# Nanobody substitutions against a Paenochrobactrum XRE-family regulator

A glycine in a short loop, its backbone unshielded by any side chain, marks the site studied here on a Paenochrobactrum transcriptional regulator with an XRE-family helix-turn-helix domain. The binder is a nanobody, numbered sequentially along its chain.

Target sequence: MSSKSVLENIQNLVGHGVHIVQAVRQSLGYSIEELAVVCGLTSDEITLLENSDQVEPKKLARITSAAGFQPETIDKILVKAS

Starting nanobody: QVQLQESGGGLVQAGGSLRLSCAASGRTDGTLWTGWFRQAPGKEREFVAAIFRSDGDTNYADSVKGRFTISRDNAKNTVYLQMNSLKPEDTAVYYCAALVREGGFLPELYWGQGTQVTVSS

The two are predicted to dock like this:
Amino acid sequence: MSSKSVLENIQNLVGHGVHIVQAVRQSLGYSIEELAVVCGLTSDEITLLENSDQVEPKKLARITSAAGFQPETIDKILVKAS
Amino acid sequence: QVQLQESGGGLVQAGGSLRLSCAASGRTDGTLWTGWFRQAPGKEREFVAAIFRSDGDTNYADSVKGRFTISRDNAKNTVYLQMNSLKPEDTAVYYCAALVREGGFLPELYWGQGTQVTVSS
């Protein structure tokens, strides 16, 4: 698993309308519980975020940093998909 | 390579308090967050609290909000969990965890050995 292939998969999923948190989780191959542990959040919080129209920027930054990405990389993905 | 050492567990009566410590050693400069999980007998490990290195923000499980406080002493490379108003349902092995960026593309998750907290009624 490389950071480039994970990023490309995130881009593809978001470009097809998948929620950013779900796209990150699926691209890493994590369950909701596994992502929650890695991010220092609860499983309920991950579920709530994946079902929210807006993700609190601090929580998004926590998730994307845990996935090994810089915040600006993920911001570019979100801008292109909007 | 990060090592985490918990201390401060023990036996306490309901309503009492304990403070857990997690001392980190090794290559800790890439730490993203440090926190606590717990596991009661026959149950899955659950999140308790975390503190983020970059801004000091904190996150808590709903079951401990208002009773537990996580804090960090940067000079000692140590994170604390102050546990007040303890209940028998807080009985568990408490594990320190840290997510650390080390130079690969994914950060590494480290765990301590665990410290037992027993709250008697």

All structures and outcomes come from computational prediction, with nothing measured in a laboratory. Each step alters the parent sequence, the best nanobody so far.

## Thr58Leu, Phe105Leu and Leu109Lys

In the binder, Thr58 grazes target Arg62, Phe105 packs against target Ser3, and Leu109 brushes target Val37. Together, these substitutions probably leave the modelled binder holding much less tightly. No reliable pose emerges, and no single substitution can be blamed.

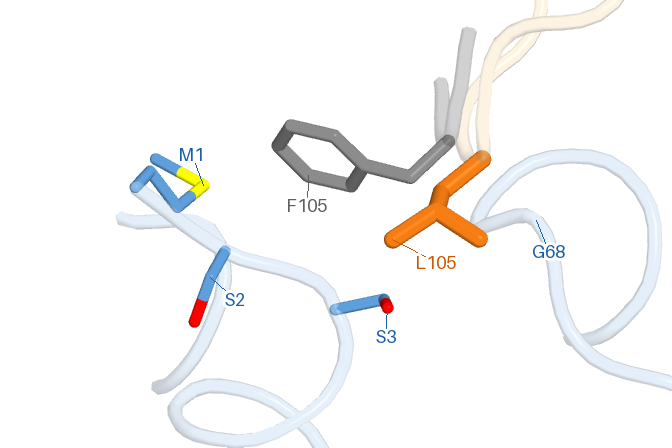
Phe105Leu overlaid on the parent pose near target Met1, Ser2, Ser3 and Gly68, with the old side chain gray, the new orange and the target blue. In every panel, a dashed line is a polar contact in that particular model; the text follows the consensus of the predictions, so the two can differ.

## Leu99Tyr

Leu99, in CDR3, rests against target Val38 and Ala66. Introducing tyrosine decreases the predicted affinity. The placement becomes uncertain; the larger ring may fit poorly among its present neighbours.

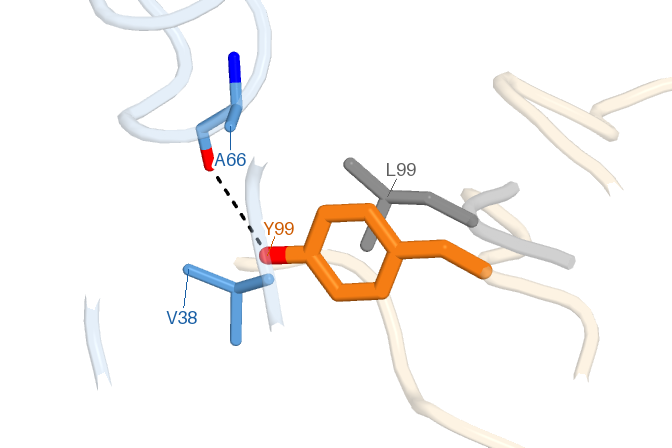
Leu99Tyr beside target Val38 and Ala66.

## Leu32Tyr

Leu32, in CDR1, only skims target Ser65. With tyrosine here, the computed hold loosens. No dependable pose remains to explain why.

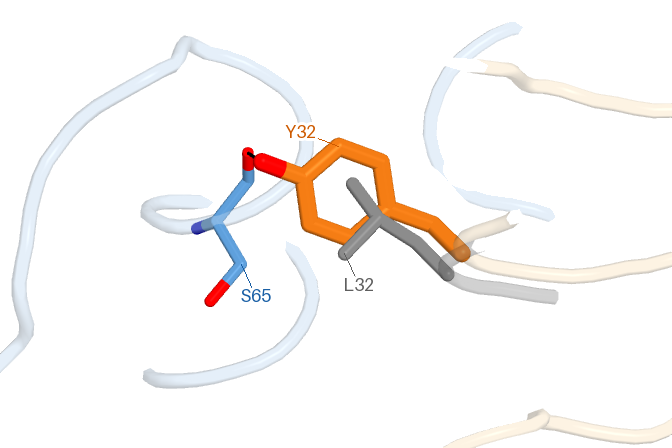
Leu32Tyr beside target Ser65.

## Trp33Tyr, Arg101Lys and Leu106Ser

Binder Trp33 covers target Val38, Cys39 and Gly40 and hydrogen-bonds to the Val38 backbone. Arg101 bonds to the backbone of target Ser65, and Leu106 meets target Ala67. The substituted binder is predicted to bind far less tightly. It has no settled pose, and shrinking two hydrophobic side chains plausibly sacrifices packing.

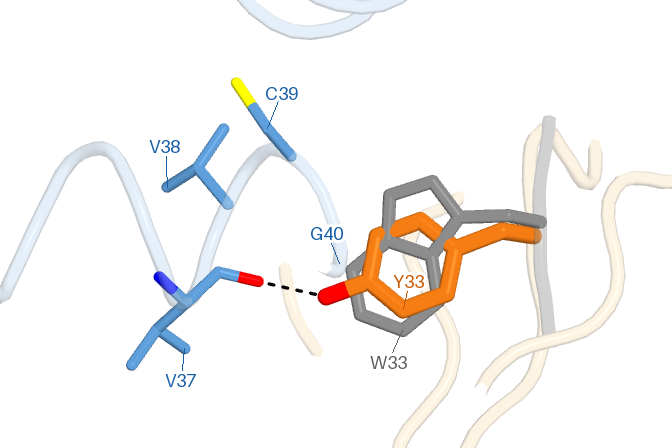
Trp33Tyr beside target Val37, Val38, Cys39 and Gly40.

## Phe52Trp and Arg101Gly

Phe52, in CDR2, lies against target Arg62, while Arg101 bonds to the target's Ser65 backbone. Introducing both substitutions leaves the predicted affinity about unchanged, and the parent stays. Trp52 additionally reaches target Cys39, whereas Gly101 makes no lasting contact, so a gain may offset a loss.

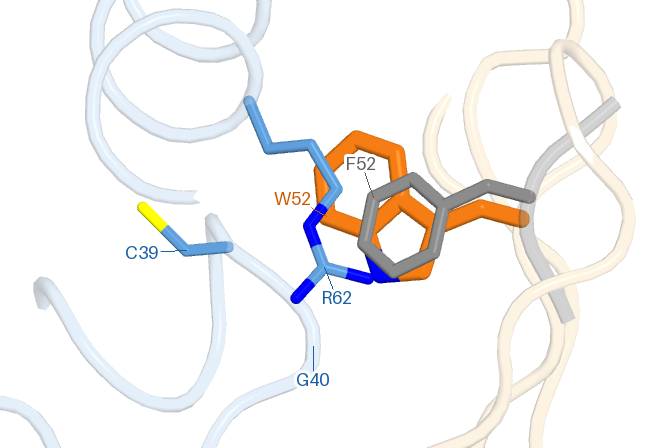
Phe52Trp beside target Cys39, Gly40 and Arg62.

## Phe52Leu

This step replaces only the binder ring lying against target Arg62. With leucine, the modelled hold loosens greatly. No trustworthy pose is found, perhaps because leucine lacks the flat aromatic face that suits an arginine.

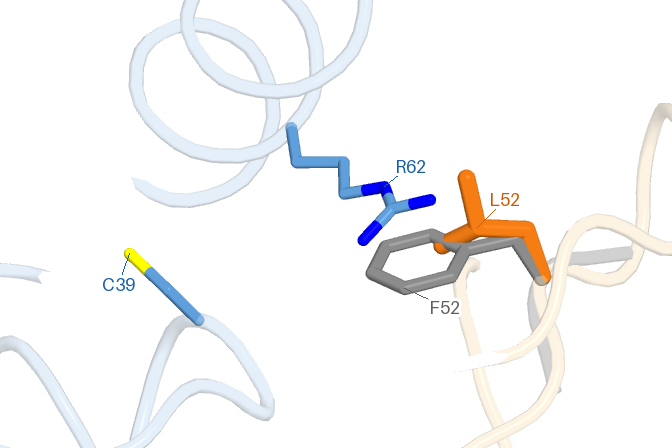
Phe52Leu overlaid on the parent pose near target Cys39 and Arg62.

## Arg101Lys

Arg101, the CDR3 partner of the target's Ser65 backbone, is now changed alone. Lysine is expected to make binding tighter, and it enters the parent sequence. Its hydrogen bond goes to the backbone of target Gly68, while binder Trp111 loses its packing on target Val37. The slimmer side chain may suit the Gly68 loop better.

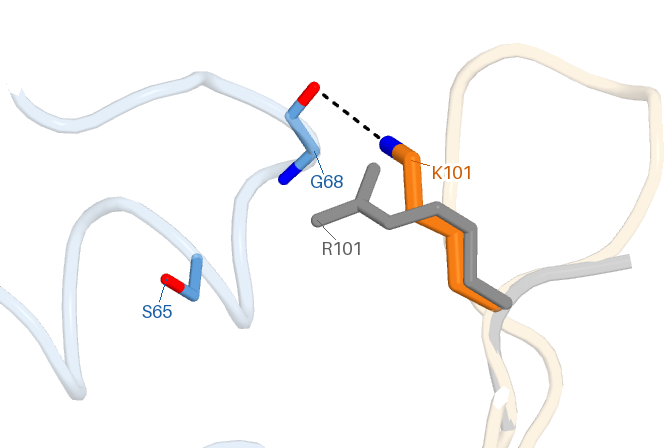
Arg101Lys beside target Ser65 and Gly68.

## Ala50Ser

Ala50, in CDR2, makes only glancing contact with target Gly40. Introducing serine increases the predicted affinity, and the substitution is kept. Ser50 packs against Gly40 and hydrogen-bonds to its backbone, while binder Asn59 gives up its bonds to that backbone and to target Glu45. A small hydroxyl seems well matched to the exposed glycine.

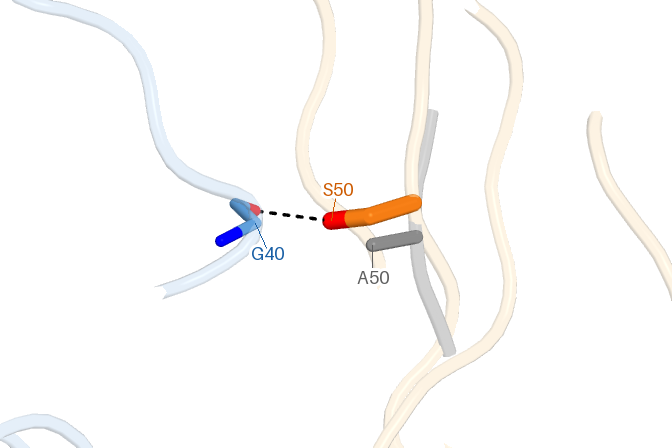
Ala50Ser beside target Gly40.

## Leu32Tyr with Ser50 and Lys101 in place

In the current parent, Leu32 lightly touches target Ser65 and Ala66. With tyrosine, the computed hold loosens sharply. The model offers no credible pose, leaving the cause unresolved.

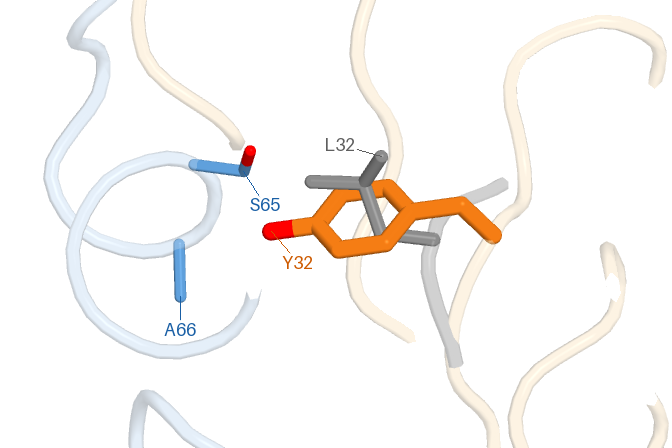
Leu32Tyr overlaid on the parent pose near target Ser65 and Ala66.

## Phe52Trp, Leu99Ala and Phe105Ser

Binder Phe52 meets target Arg62, and Leu99 meets target Val38 and Ala66. Phe105 now spreads across target Ser2, Ser3, Val6, Gly68 and Phe69. These substitutions probably leave binding much weaker in the model. No firm pose results; lost hydrophobic bulk at 99 and 105 is a possible, untested cause.

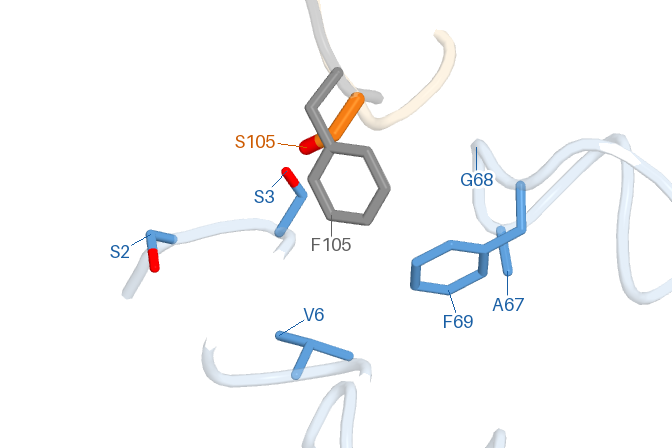
Phe105Ser beside target Ser2, Ser3, Val6, Gly68 and Phe69.

## Leu32Tyr, Leu99Tyr and Lys101Gln

Binder Leu32 skims target Ser65 and Ala66, Leu99 rests on target Val38 and Ala66, and Lys101 no longer holds a steady contact. Introducing all three substitutions increases the predicted affinity, and all are carried forward.

Tyr32 packs on target Ser65 and Gly68 and hydrogen-bonds to Gln70 and the Gly68 backbone. Tyr99 keeps the leucine's packing and adds a bond to the Ala66 backbone. Gln101 settles against Gly68, from which binder Phe105 withdraws. Since each tyrosine fares worse alone in earlier parents, their benefit apparently depends on context, perhaps on each other or on Gln101.

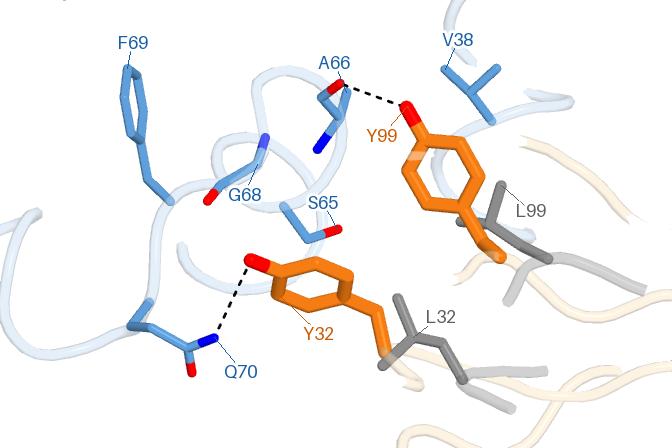
Leu32Tyr and Leu99Tyr beside target Val38, Ser65, Ala66, Gly68 and Gln70.

## Leu106Phe

Leu106, in CDR3, packs against target Leu28 and Ala67. With phenylalanine, the predicted hold loosens markedly. The ring keeps Leu28 but loses Ala67, and binder Asp57 loses a salt bridge to target Lys59. This hydrophobic spot may be too cramped for a ring.

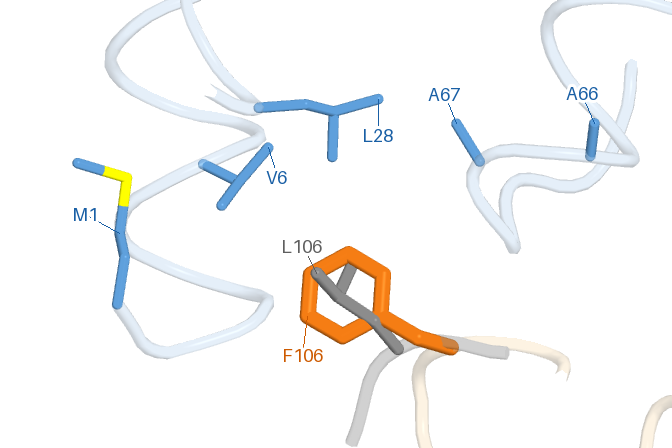
Leu106Phe beside target Met1, Val6, Leu28 and Ala67.

## Gly104Asp

Gly104, in CDR3, scarcely reaches target Ser3. Aspartate is predicted to leave the binder binding more tightly, and it joins the parent sequence. Asp104 hydrogen-bonds to Ser3 through its backbone, Gln101 gains a bond to the target's Gly68 backbone, and Leu106 reaches target Val6. As no salt bridge appears, replacing the flexible glycine may help mainly by steadying the loop.

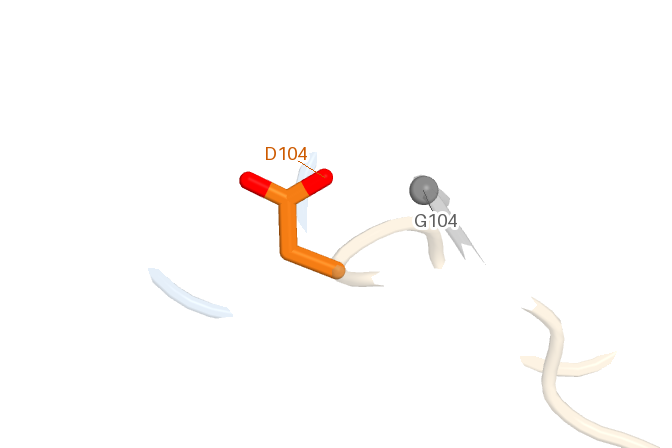
Gly104Asp, with no target residue close enough to be drawn.

## Leu106Trp

Binder Leu106 now nestles among target Met1, Ser3, Val6, Leu28 and Ala67, with a backbone-to-backbone hydrogen bond to Met1. Introducing tryptophan greatly decreases the predicted affinity. The complex has no convincing pose, consistent with limited room here.

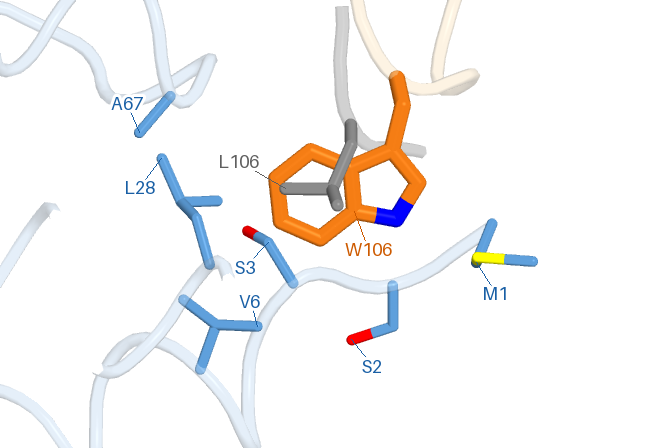
Leu106Trp beside target Met1, Ser3, Val6, Leu28 and Ala67.

## Leu106Ile and Glu108Gln

Leu106 occupies the same niche by target Val6, Leu28 and Ala67, while binder Glu108 has no persistent target contact. With both substitutions, the modelled hold tightens, and both are kept. Ile106 reproduces the leucine's contacts and Gln108 makes none steadily, so the contacts do not explain the gain. Altered branching or the removed charge could contribute.

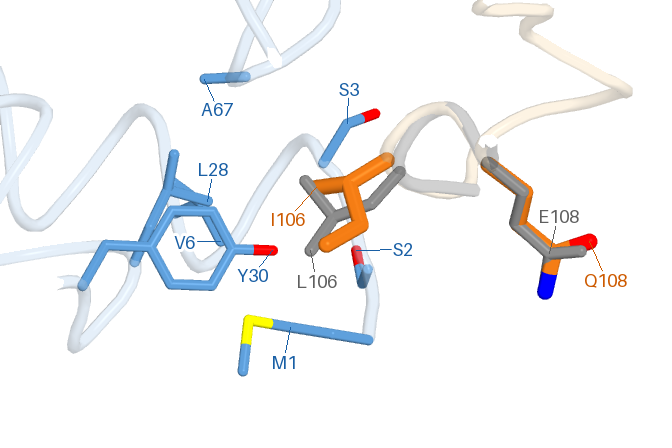
Leu106Ile and Glu108Gln, with target Met1, Val6, Leu28, Tyr30 and Ala67.

## Phe52Val

Binder Phe52 now lies across target Ala61, Arg62 and Ser65. Valine is expected to make binding far weaker, and the parent stands. Val52 merely grazes Arg62, while Asp57 loses its salt bridge to target Lys59 and Gln101 its bond to target Gly68. The ring probably helps seat the wider interface.

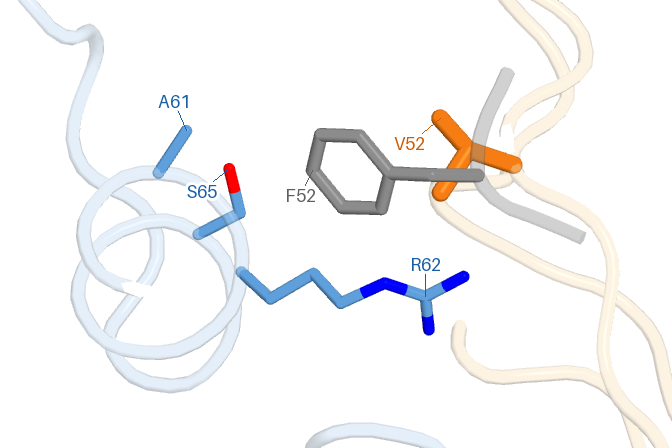
Phe52Val beside target Ala61, Arg62 and Ser65.

## What the target asks of a binder

The best design carries Leu32Tyr, Ala50Ser, Leu99Tyr, Arg101Gln, Gly104Asp, Leu106Ile and Glu108Gln. Its interface is modelled with confidence, and its predicted binding far exceeds that of the start.

Final nanobody: QVQLQESGGGLVQAGGSLRLSCAASGRTDGTYWTGWFRQAPGKEREFVASIFRSDGDTNYADSVKGRFTISRDNAKNTVYLQMNSLKPEDTAVYYCAAYVQEGDFIPQLYWGQGTQVTVSS

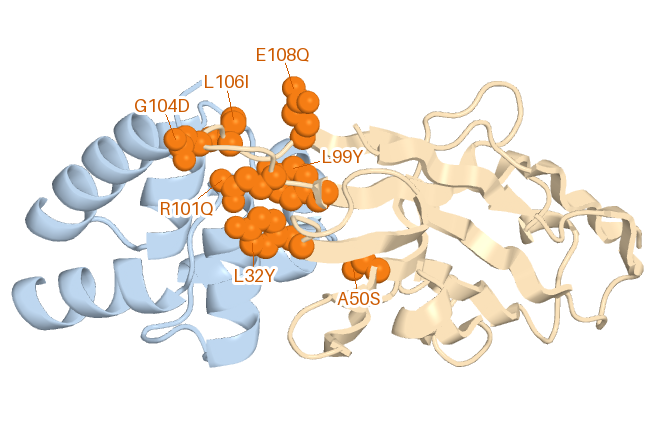
The final complex, with the target pale blue, the binder pale orange and substituted side chains as orange spheres.

The predictions favor hydrogen bonds to the target's backbone, supported by close packing. Around target Val38 to Thr42, the binder uses Trp33, framework Phe47 and a small hydroxyl at 50. Target Arg62 suits an aromatic residue at binder position 52, with Asp57 pairing with it and with target Lys59. Target Ser65 to Gly68 accommodates Tyr32, Tyr99 and Gln101 as a set. Near the target's N-terminus, the models favor aspartate over glycine at 104, and leucine or isoleucine at 106 against target Val6, Leu28 and Ala67.

The predictions disfavor aliphatic replacements at 52, aromatic rings at 106, and either tyrosine introduced alone. Combinations that shrink Trp33 or Phe105 also fare poorly, although those substitutions are never isolated.